Mutating an antibody Fv against a LytTR-type domain protein

The target was an HTH LytTR-type domain-containing protein from a Verrucomicrobiota bacterium, possibly a single domain of a longer chain. The site lay mainly across its strands and adjoining loops.

Target sequence: MKRADSPSKEAMQHAREHPAIKHGRTAARSDIDALRRRRARSHYLRRLVVKTGDKVVILKTGDIDAIESAGNYVAVQFGKESHILRASLSALAAQLDPKKFLRISRSAIVNLDHVKELLPMPKGEQAIVLHNGKHFAMTLDLHEAERALRFS

Starting Fv: VH: EVQLVESGGGLVQPGGSLRLSCVASGLTVSKHIMSWVRQAPGKGLEWVSAIGGSLGFTYYSDSVKGRFTISRDSSMNTLYLQMDSLRVEDTAVYFCARNPDGDDDDDDDDGTDFEYWGQGTLVTVSS VL: QSVVTQPPSVSAAPGQKVTISCSGGSFINDDVFVSWYQQLPGTAPKLLIYDDNKRPSGIPDRFSGSKSGTSATLDITGLQTGDEADYYCGTISLALQSYVFGGGTKLTVL

The predicted pose of the binder on its target:
């Protein structure tokens, strides 16, 4: 069993801090650096295009709740809808903004903007709760999840 | 080594309810996509419902949506199908099964599992 | 009723080859993978083929699958009396967001 046509795995250029205007003499270089960071960040998907039979559904990535691996497919949770498409979860994760999406296990990614709360669980497990009321176990520790949420 | 054992089938009148159970050993129900598949006497296979792995989202065929509820209990390693508002056309042998796993890529190294089936439990809805 | 079509029956003599088709119109395409299942009389189904053309461990290579366009096929060569069974194709339906089986094919070994 194999996945075909994995999306590009170009490494995201790491985000640089966006410098505030500090001194007039360095403003021009700060603007150039900010433009480079913005161009690097524009490599993340803003929309997911899903073929369903004879139509194409466009999903804004910011409205995705979660993505789950399903064999050679992923199931994209989008409000009350679920959309299945052929994709590798790892390849898709590489195309999503890591400040917005967190891989919480080998089989699941959540949208950090849709997280309601984090709950410690017995036996050292951690749970992530979305605004839609769903609870999910995660392999990250609570501190890692809290850090990701601060910078989402 | 993997074993799926269904129970809870029986005879029920239209409009009645049953809950099916599928006890698993040799695999962890909450780590895999699990399905119920049914087969009416003398007929083909019909997928009924699935519950996803770590996120636990549920999926239903149109024929049962709103009447059946799939669930699982990780502590009992058991998959359930609650069947309400039963109809004569729901008469079938009900199997629990694990859906085929994904490929062995770097992100999915929990091993390569193949789909496994239970032996089925008979539900008869008699008018 | 299944939207994925299989011939209702096929038959052949021992040692011969049989081909079972699975035609899905919009349900079988390059965006989905097809599996094949064998159901011997009185038993649960058994996975024969996954990912269009791959065999699980323990399935002999006289069973083979392929997919082209909107159709998939299961080939069985060196037919044996123990191959007499019902055969189903199956796939994810992206349009229905569900799993679908073909209607099934009864293989008789004469």
């Amino acid at each position: 069993m194999k996945r075909a046509d994995s999306p590009s795995k170009e490494a995201m250029q790491h985000a640089r801090e966006h410098p505030a205007i500090k001194h007039g003499r360095t403003a021009a270089r700060s603007d150039i650096d900010a433009l480079r960071r913005r161009r690097a960040r524009s490599h993340y998907l803003r929309r997911l295009v899903v073929k369903t039979g004879d139509k194409v559904v466009i999903l804004k990535t910011g409205d995705i709740d979660a993505i789950e691996s399903a064999g050679n497919y992923v199931a994209v949770q989008f409000g009350k809808e679920s959309h299945i498409l052929r994709a590798s979860l790892s390849a898709l994760a590489a195309q999503l903004d890591p400040k917005k999406f967190l891989r919480i296990s080998r089989s699941a990614i959540v949208n950090l903007d849709h997280v309601k709360e984090l709950l410690p669980m017995p036996k050292g497990e951690q749970a992530i709760v979305l605004h839609n009321g769903k609870h999910f176990a995660m392999t990250l520790d609570l501190h890692e999840a809290e850090r990701a949420l601060r910078f989402s | 080594e993997v074993q799926l054992v269904e129970s809870g089938g029986g005879l029920v009148q239209p409009g009645g309810s049953l809950r099916l159970s599928c006890v698993a050993s040799g695999l962890t129900v909450s780590k895999h996509i699990m399905s119920w598949v049914r087969q009416a006497p003398g007929k083909g296979l019909e997928w009924v419902s699935a519950i996803g792995g770590s996120l636990g989202f549920t999926y239903y065929s149109d024929s049962v949506k709103g009447r059946f509820t799939i669930s699982r209990d990780s502590s009992m390693n058991t998959l359930y199908l609650q069947m309400d508002s039963l109809r004569v056309e729901d008469t079938a042998v009900y199997f629990c099964a694990r859906n085929p796993d994904g490929d062995d890529d770097d992100d999915d190294d929990d091993g390569t599992d193949f789909e496994y089936w239970g032996q089925g439990t008979l539900v008869t809805v008699s008018s | 009723q299944s939207v994925v079509t299989q011939p209702p029956s096929v038959s052949a003599a021992p040692g011969q080859k049989v081909t079972i088709s699975c035609s899905g119109g919009s349900f079988i395409n390059d965006d989905v993978f097809v599996s094949w299942y064998q159901q011997l009389p009185g038993t649960a189904p058994k996975l024969l083929i996954y990912d269009d053309n791959k065999r699980p461990s323990g399935i002999p290579d006289r069973f083979s699958g392929s997919k082209s366009g909107t159709s998939a096929t299961l080939d069985i060569t060196g037919l044996q009396t123990g191959d007499e069974a019902d055969y189903y194709c199956g796939t994810i339906s992206l349009a229905l967001q569900s799993y679908v089986f073909g209607g099934g094919t009864k293989l008789t070994v004469l």

Numbering runs sequentially along each chain. Antibody residues are labelled heavy or light, and unlabelled residues belong to the target. All structures and binding effects described here were computed, and none was measured.

Initially, CDR-H2 lay against E68, Q77 and F136, the acidic CDR-H3 reached S90 and R106, and the light chain covered N72, Y73 and H83 to R86. Each mutant was built on and compared with the baseline, the best design up to that point.

1. Heavy F57I came out far behind in the prediction. The CDR-H2 phenylalanine had rested against Q77, K134 and F136, whereas the mutant could not be placed reliably on the target. Isoleucine is also hydrophobic, but its shorter, branched side chain probably could not replace the broad face of a ring.

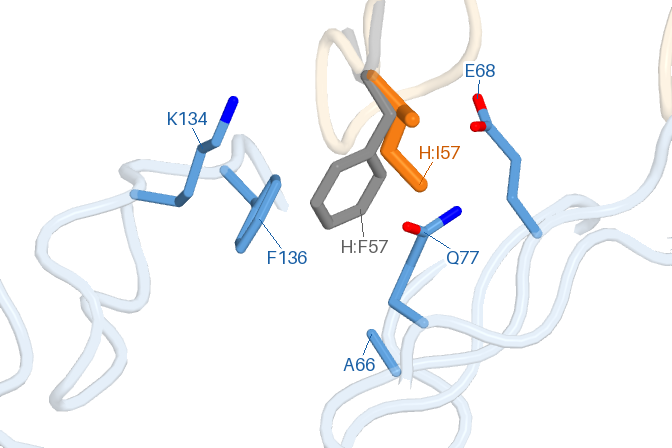
Heavy F57I is laid onto the earlier pose near Q77, K134 and F136, with the old side chain gray, the new one orange and target residues blue. Here and below, any dashes link polar atoms that lie close in one sampled model; the discussion ignores those that don't recur across predictions.

2. Heavy L55I + light V32H + light Q97S was a much poorer predicted binder. Heavy L55 had fitted against E68, A108 and F136, light V32 had grazed Y73, and light Q97 had hydrogen-bonded to the backbone of H83 and I84. No dependable pose emerged. Isoleucine branches nearer the backbone than leucine and may have fitted badly, but no mutation could be singled out.

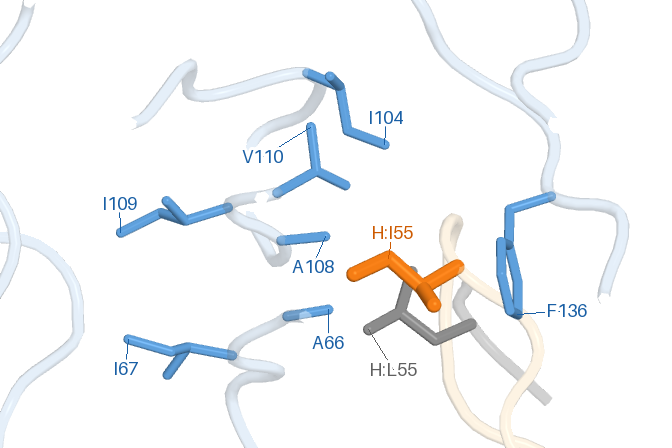
Heavy L55I is shown with A66, I67, A108 and F136.

3. Light F33N + light A95S + light Q97S left the prediction about level. In CDR-L1, light N33 traded ring packing on N72 and R86 for a hydrogen bond to N72, keeping its backbone bond to Y73. In CDR-L3, light S95 settled against T52, while light S97 still touched I84 and bonded to the S82 backbone. New contacts may have offset those lost, and the baseline was kept.

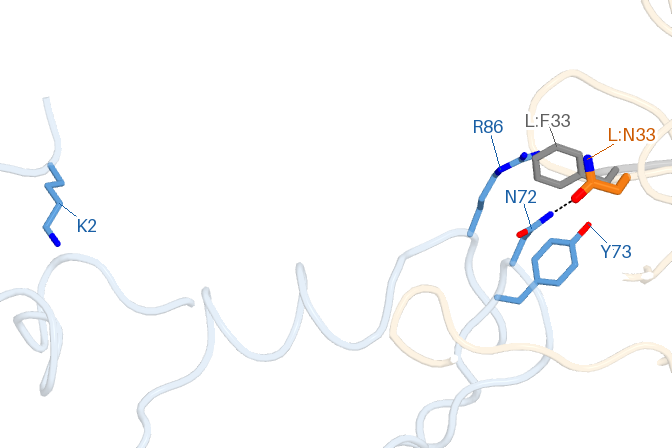
Light F33N is shown with N72, Y73 and R86.

4. Heavy D101L + heavy D103K + heavy D104S came out ahead in the prediction and became the baseline. Of these CDR-H3 aspartates, only heavy D101 had even brushed the target, at G71. In a shifted pose, heavy L101 packed against A70 and Y73 and made a backbone-to-backbone hydrogen bond with N72. Heavy S104 bonded to the G71 backbone, and heavy K103 grazed N72. Elsewhere, heavy D106 gained a hydrogen bond to S90, while heavy Y59 lost one to Q77. This uncharged patch plausibly suited leucine and serine better than carboxylates, which are costly to bury, although the credit belonged to the mutations jointly.

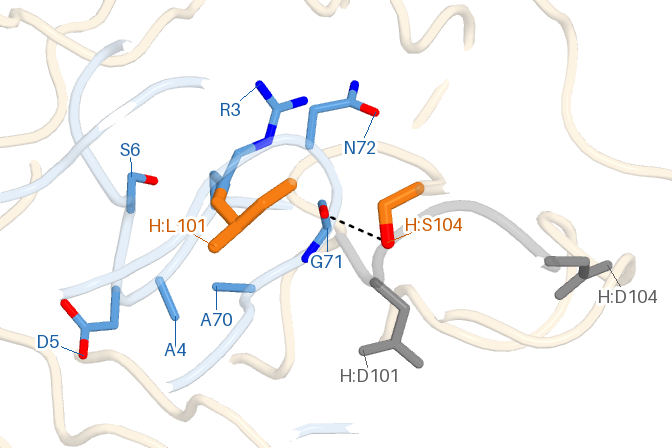
Heavy D101L + heavy D104S is shown with A70, G71 and N72, the old binder laid onto the new pose.

5. For heavy I33L + heavy A50L + heavy S54G, the predicted effect was neutral, so the baseline stood. Leucine at heavy 33, in CDR-H1, touched A70 more lightly than isoleucine had, and heavy 50 stayed clear of the target. Heavy G54 kept the bond to E68, which came from its main chain and needed no side chain. As the pose moved, heavy D105 bonded to R106 and heavy D107 to S69 and G71, with no net gain.

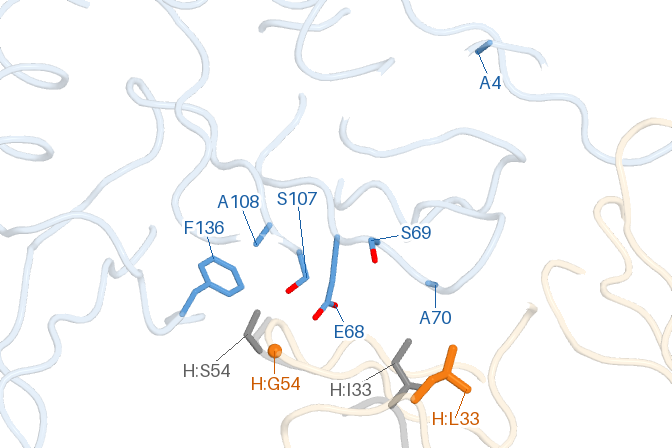
Heavy S54G + heavy I33L is shown with E68, A70 and S107.

6. The predicted effect of heavy S54N + heavy K103W + heavy D108P was negative. Heavy N54 retained the backbone bond to E68 and added packing there, but neighbouring heavy G53 lost its own bond to E68. Heavy W103 made no lasting contact, and proline at heavy 108 removed a salt bridge with R106. Losing that charge pair, or stiffening the loop, may have contributed.

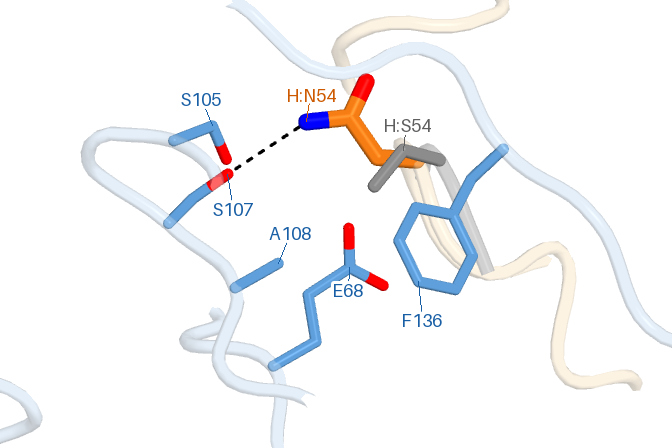
Heavy S54N is shown with E68, S105 and S107.

7. Heavy G52Y + heavy F57Y + light G90A was a poorer predicted binder. Heavy Y57 lay against Q77 as phenylalanine had, heavy Y52 lost the glycine's faint contact with E68, and light 90 remained out of contact. The shifted pose gave light F33 packing on Y73 but broke the bonds from heavy G53 to E68 and light Q97 to I84. A bulky residue replacing glycine may have distorted CDR-H2, so the tyrosine at heavy 57 could not be judged separately.

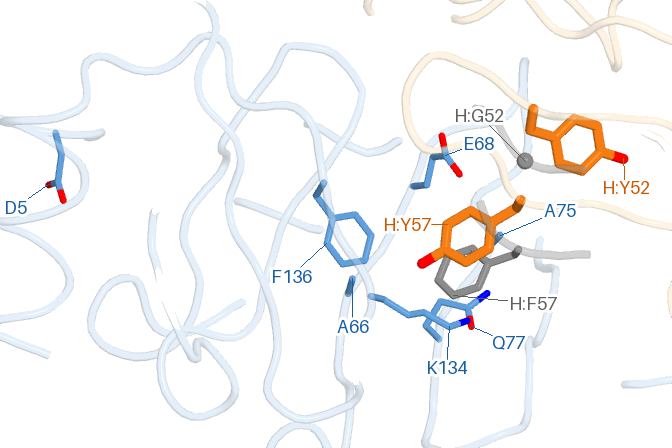
Heavy F57Y + heavy G52Y is shown with E68, A75 and Q77.

8. Heavy F57I + heavy D110E + heavy E115D came out behind in the prediction. Heavy I57 only skimmed Q77, and neither exchanged acidic residue contacted the target steadily before or after. With the pose displaced, heavy L101 left A70 and heavy D106 lost its bond to S90. The result agreed with mutant 1 in suggesting that isoleucine filled the ring's place poorly.

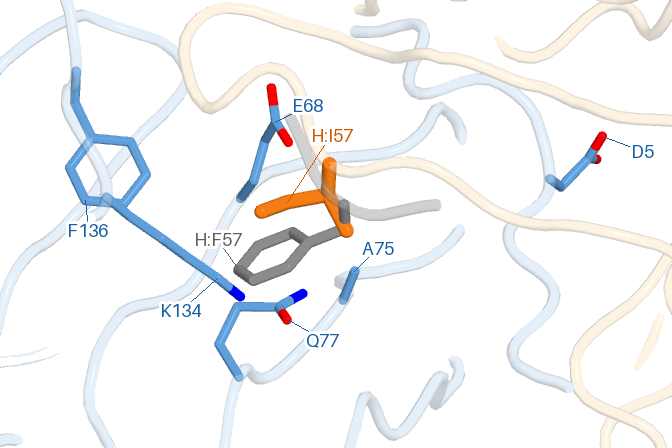
Heavy F57I is shown with E68, A75, Q77 and F136.

9. Heavy F57I + heavy N99Q + heavy E115D also had a negative predicted effect. The isoleucine only brushed Q77 and S82, while heavy 99 and heavy 115 stayed off the target. New bonds from heavy S54 to E68 and light Q97 to S82 accompanied the loss of those from heavy G53 to E68 and light Q97 to I84. The missing ring was again the likeliest cause.

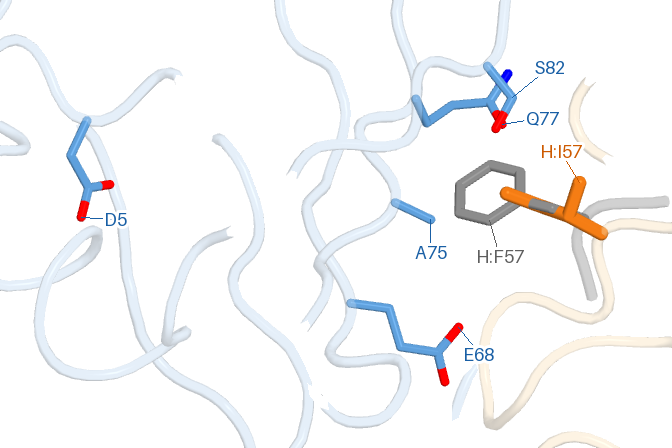
Heavy F57I is shown with E68, A75, Q77 and S82.

10. Heavy M34I made no appreciable difference to the prediction and was not retained. Neither side chain at this CDR-H1 position engaged the target. The pose adjusted, adding a backbone bond from heavy D105 to R106 and dropping that from heavy G53 to E68. One hydrophobic residue apparently served as well as the other.

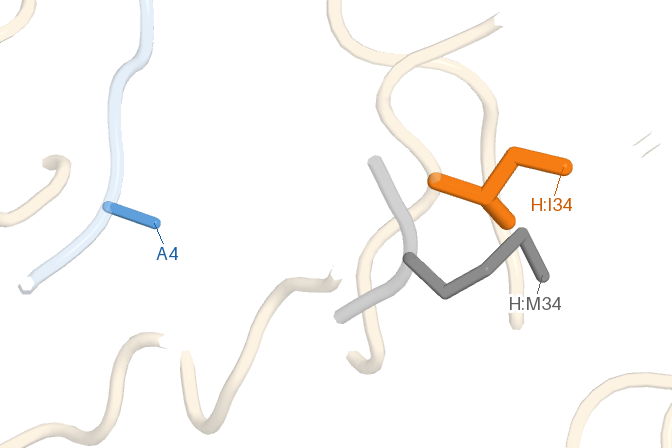
Heavy M34I is shown with A4.

11. Light I92Q was a far poorer predicted binder. The CDR-L3 isoleucine had nestled against Y73 and I84, and with glutamine no credible complex was obtained. An aromatic ring and an aliphatic side chain offer an amide few hydrogen-bonding partners, which suggested that this position needed a nonpolar residue.

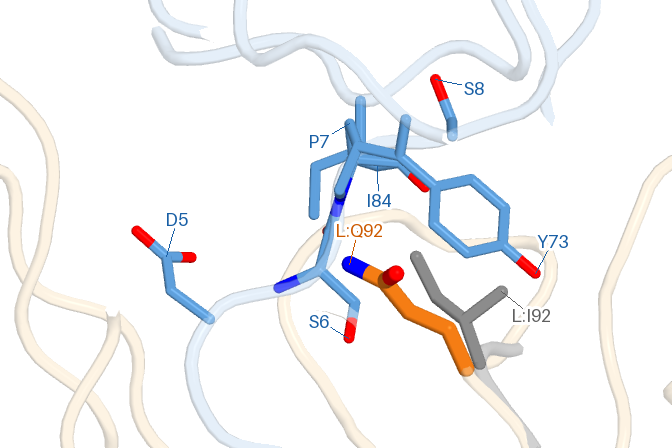
Light I92Q is laid onto the earlier pose near Y73 and I84.

12. Heavy E115I + light D31W + light S35H fell far behind in the prediction. Light D31 had lain at the edge of Y73 and R86, but tryptophan packed instead on A15 and R16, outside the site. The other mutated positions made no steady contact. In the altered pose, heavy D105 bonded to S69, while heavy L101 lost A70 and heavy D106 lost S90. The large ring may have drawn the Fv out of position, though changes within the antibody could also have mattered.

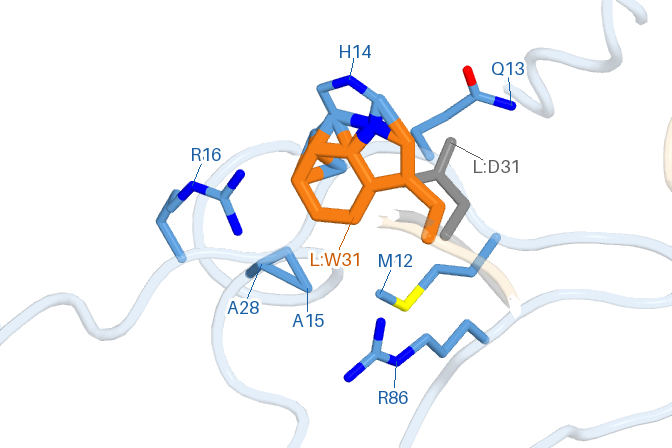
Light D31W is shown with A15, R16 and R86, the old binder laid onto the new pose.

13. Heavy S54R was a better predicted binder and became the baseline. Arginine preserved the backbone bond to E68 and added packing on S105. The pose shifted, bringing further hydrogen bonds from heavy L101 to N72, heavy D105 to R106 and heavy D107 to S69. No salt bridge appeared for the arginine, so its reach may have mattered more than charge pairing. Some of the same CDR-H3 bonds had formed in mutant 5 without benefit and were probably not the whole explanation.

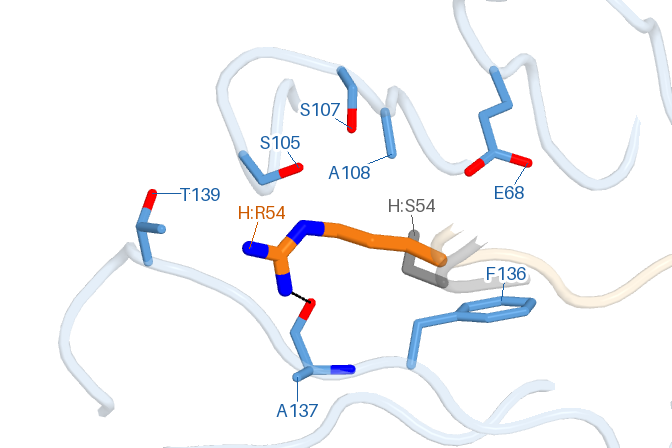
Heavy S54R is shown with E68, S105 and S107.

14. The predicted effect of heavy I33T was strongly negative. Threonine barely reached A70, and heavy L101 lost both its backbone bonding to N72 and its packing on Y73, despite new contacts elsewhere such as heavy F57 with A75. Leucine had also loosened the A70 contact in mutant 5 without a net penalty. Hydrophobic bulk at heavy 33 may therefore have mattered chiefly as support for CDR-H3.

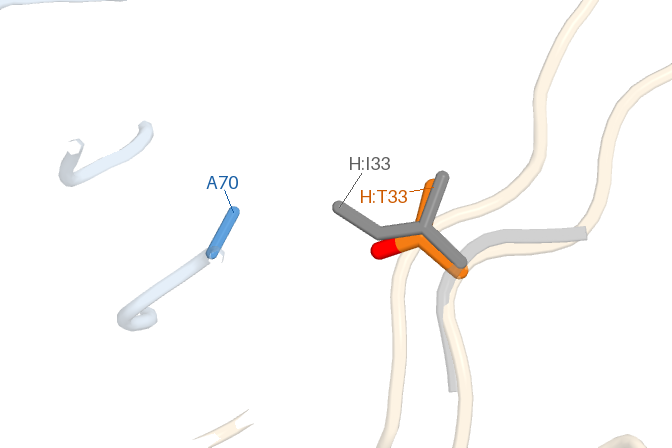
Heavy I33T is shown with A70.

15. Heavy G102S came out far behind in the prediction. This CDR-H3 glycine had only grazed G71 and N72, and serine still grazed G71. However, the pose moved, and adjacent heavy L101 lost its packing on A70 and its backbone bonding to N72. Glycine permits backbone angles that other residues disfavor, and the loop probably relied on that freedom.

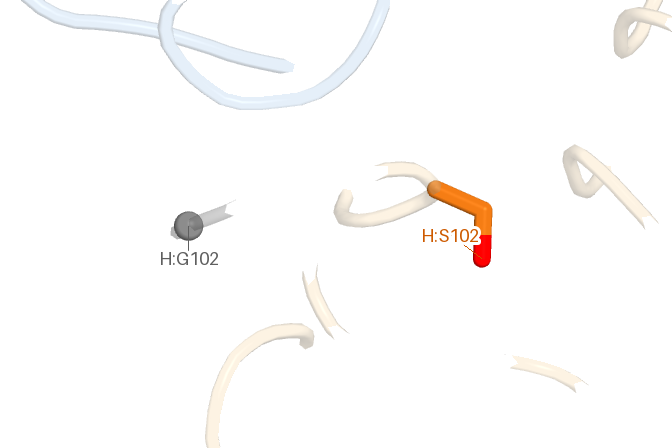
Heavy G102S is shown with the old binder laid onto the new pose and no target residue close enough to draw.

16. Heavy I33T + light A95S + light Q97K was a much poorer predicted binder. Heavy T33 again scarcely touched A70, and heavy L101 again lost its bonding to N72. Light S95 remained marginal at T52, while light K97 moved from H83 and I84 to S82, which heavy Y59 no longer packed against. Mutant 14 suggested that the threonine alone could account for the decline.

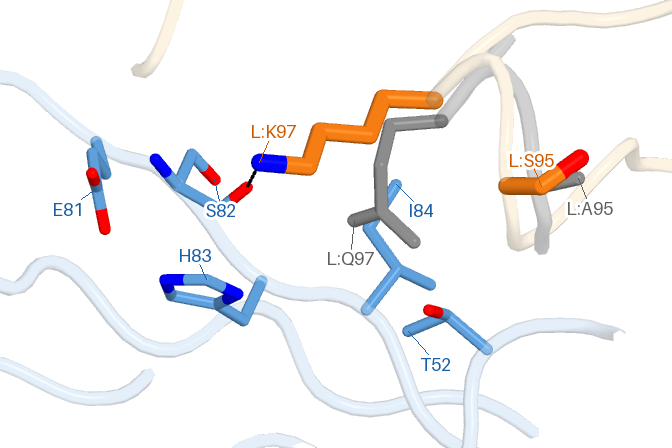
Light Q97K + light A95S is shown with T52, S82, H83 and I84, the old binder laid onto the new pose.

The best design was mutant 13, carrying heavy S54R + heavy D101L + heavy D103K + heavy D104S with an unchanged light chain. It came out far ahead of the starting Fv in the prediction, although its modelled interface was only moderately certain.

Final Fv: VH: EVQLVESGGGLVQPGGSLRLSCVASGLTVSKHIMSWVRQAPGKGLEWVSAIGGRLGFTYYSDSVKGRFTISRDSSMNTLYLQMDSLRVEDTAVYFCARNPLGKSDDDDDDGTDFEYWGQGTLVTVSS VL: QSVVTQPPSVSAAPGQKVTISCSGGSFINDDVFVSWYQQLPGTAPKLLIYDDNKRPSGIPDRFSGSKSGTSATLDITGLQTGDEADYYCGTISLALQSYVFGGGTKLTVL

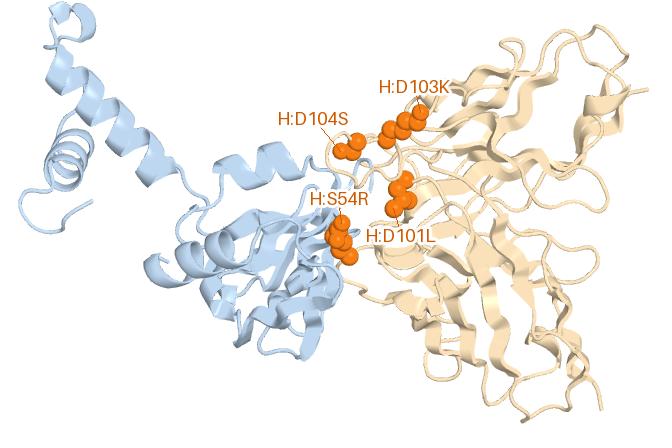
The final complex is shown with the target pale blue, the binder pale orange and side chains that differ from the start as orange spheres.

Against this target, the predictions favored hydrophobic side chains around A70, Y73 and I84: leucine at heavy 101, isoleucine or perhaps leucine at heavy 33, and isoleucine at light 92. Glycine at heavy 102 appeared to let CDR-H3 bond to N72, with serine at heavy 104 beside G71. In CDR-H2, they favored backbone bonds to E68, arginine at heavy 54 against S105, leucine at heavy 55 against A108 and F136, and phenylalanine at heavy 57 over Q77. The aspartates at heavy 105 to 108 supplied polar contacts around S90, R103, R106 and S107, so the best model kept acidity where it had partners.

The predictions argued against polar replacements at heavy 33 and light 92, isoleucine at heavy 57, and serine at heavy 102. With less certainty, because these came only in combinations, they also disfavored isoleucine at heavy 55, proline at heavy 108, and large rings at heavy 52 or light 31.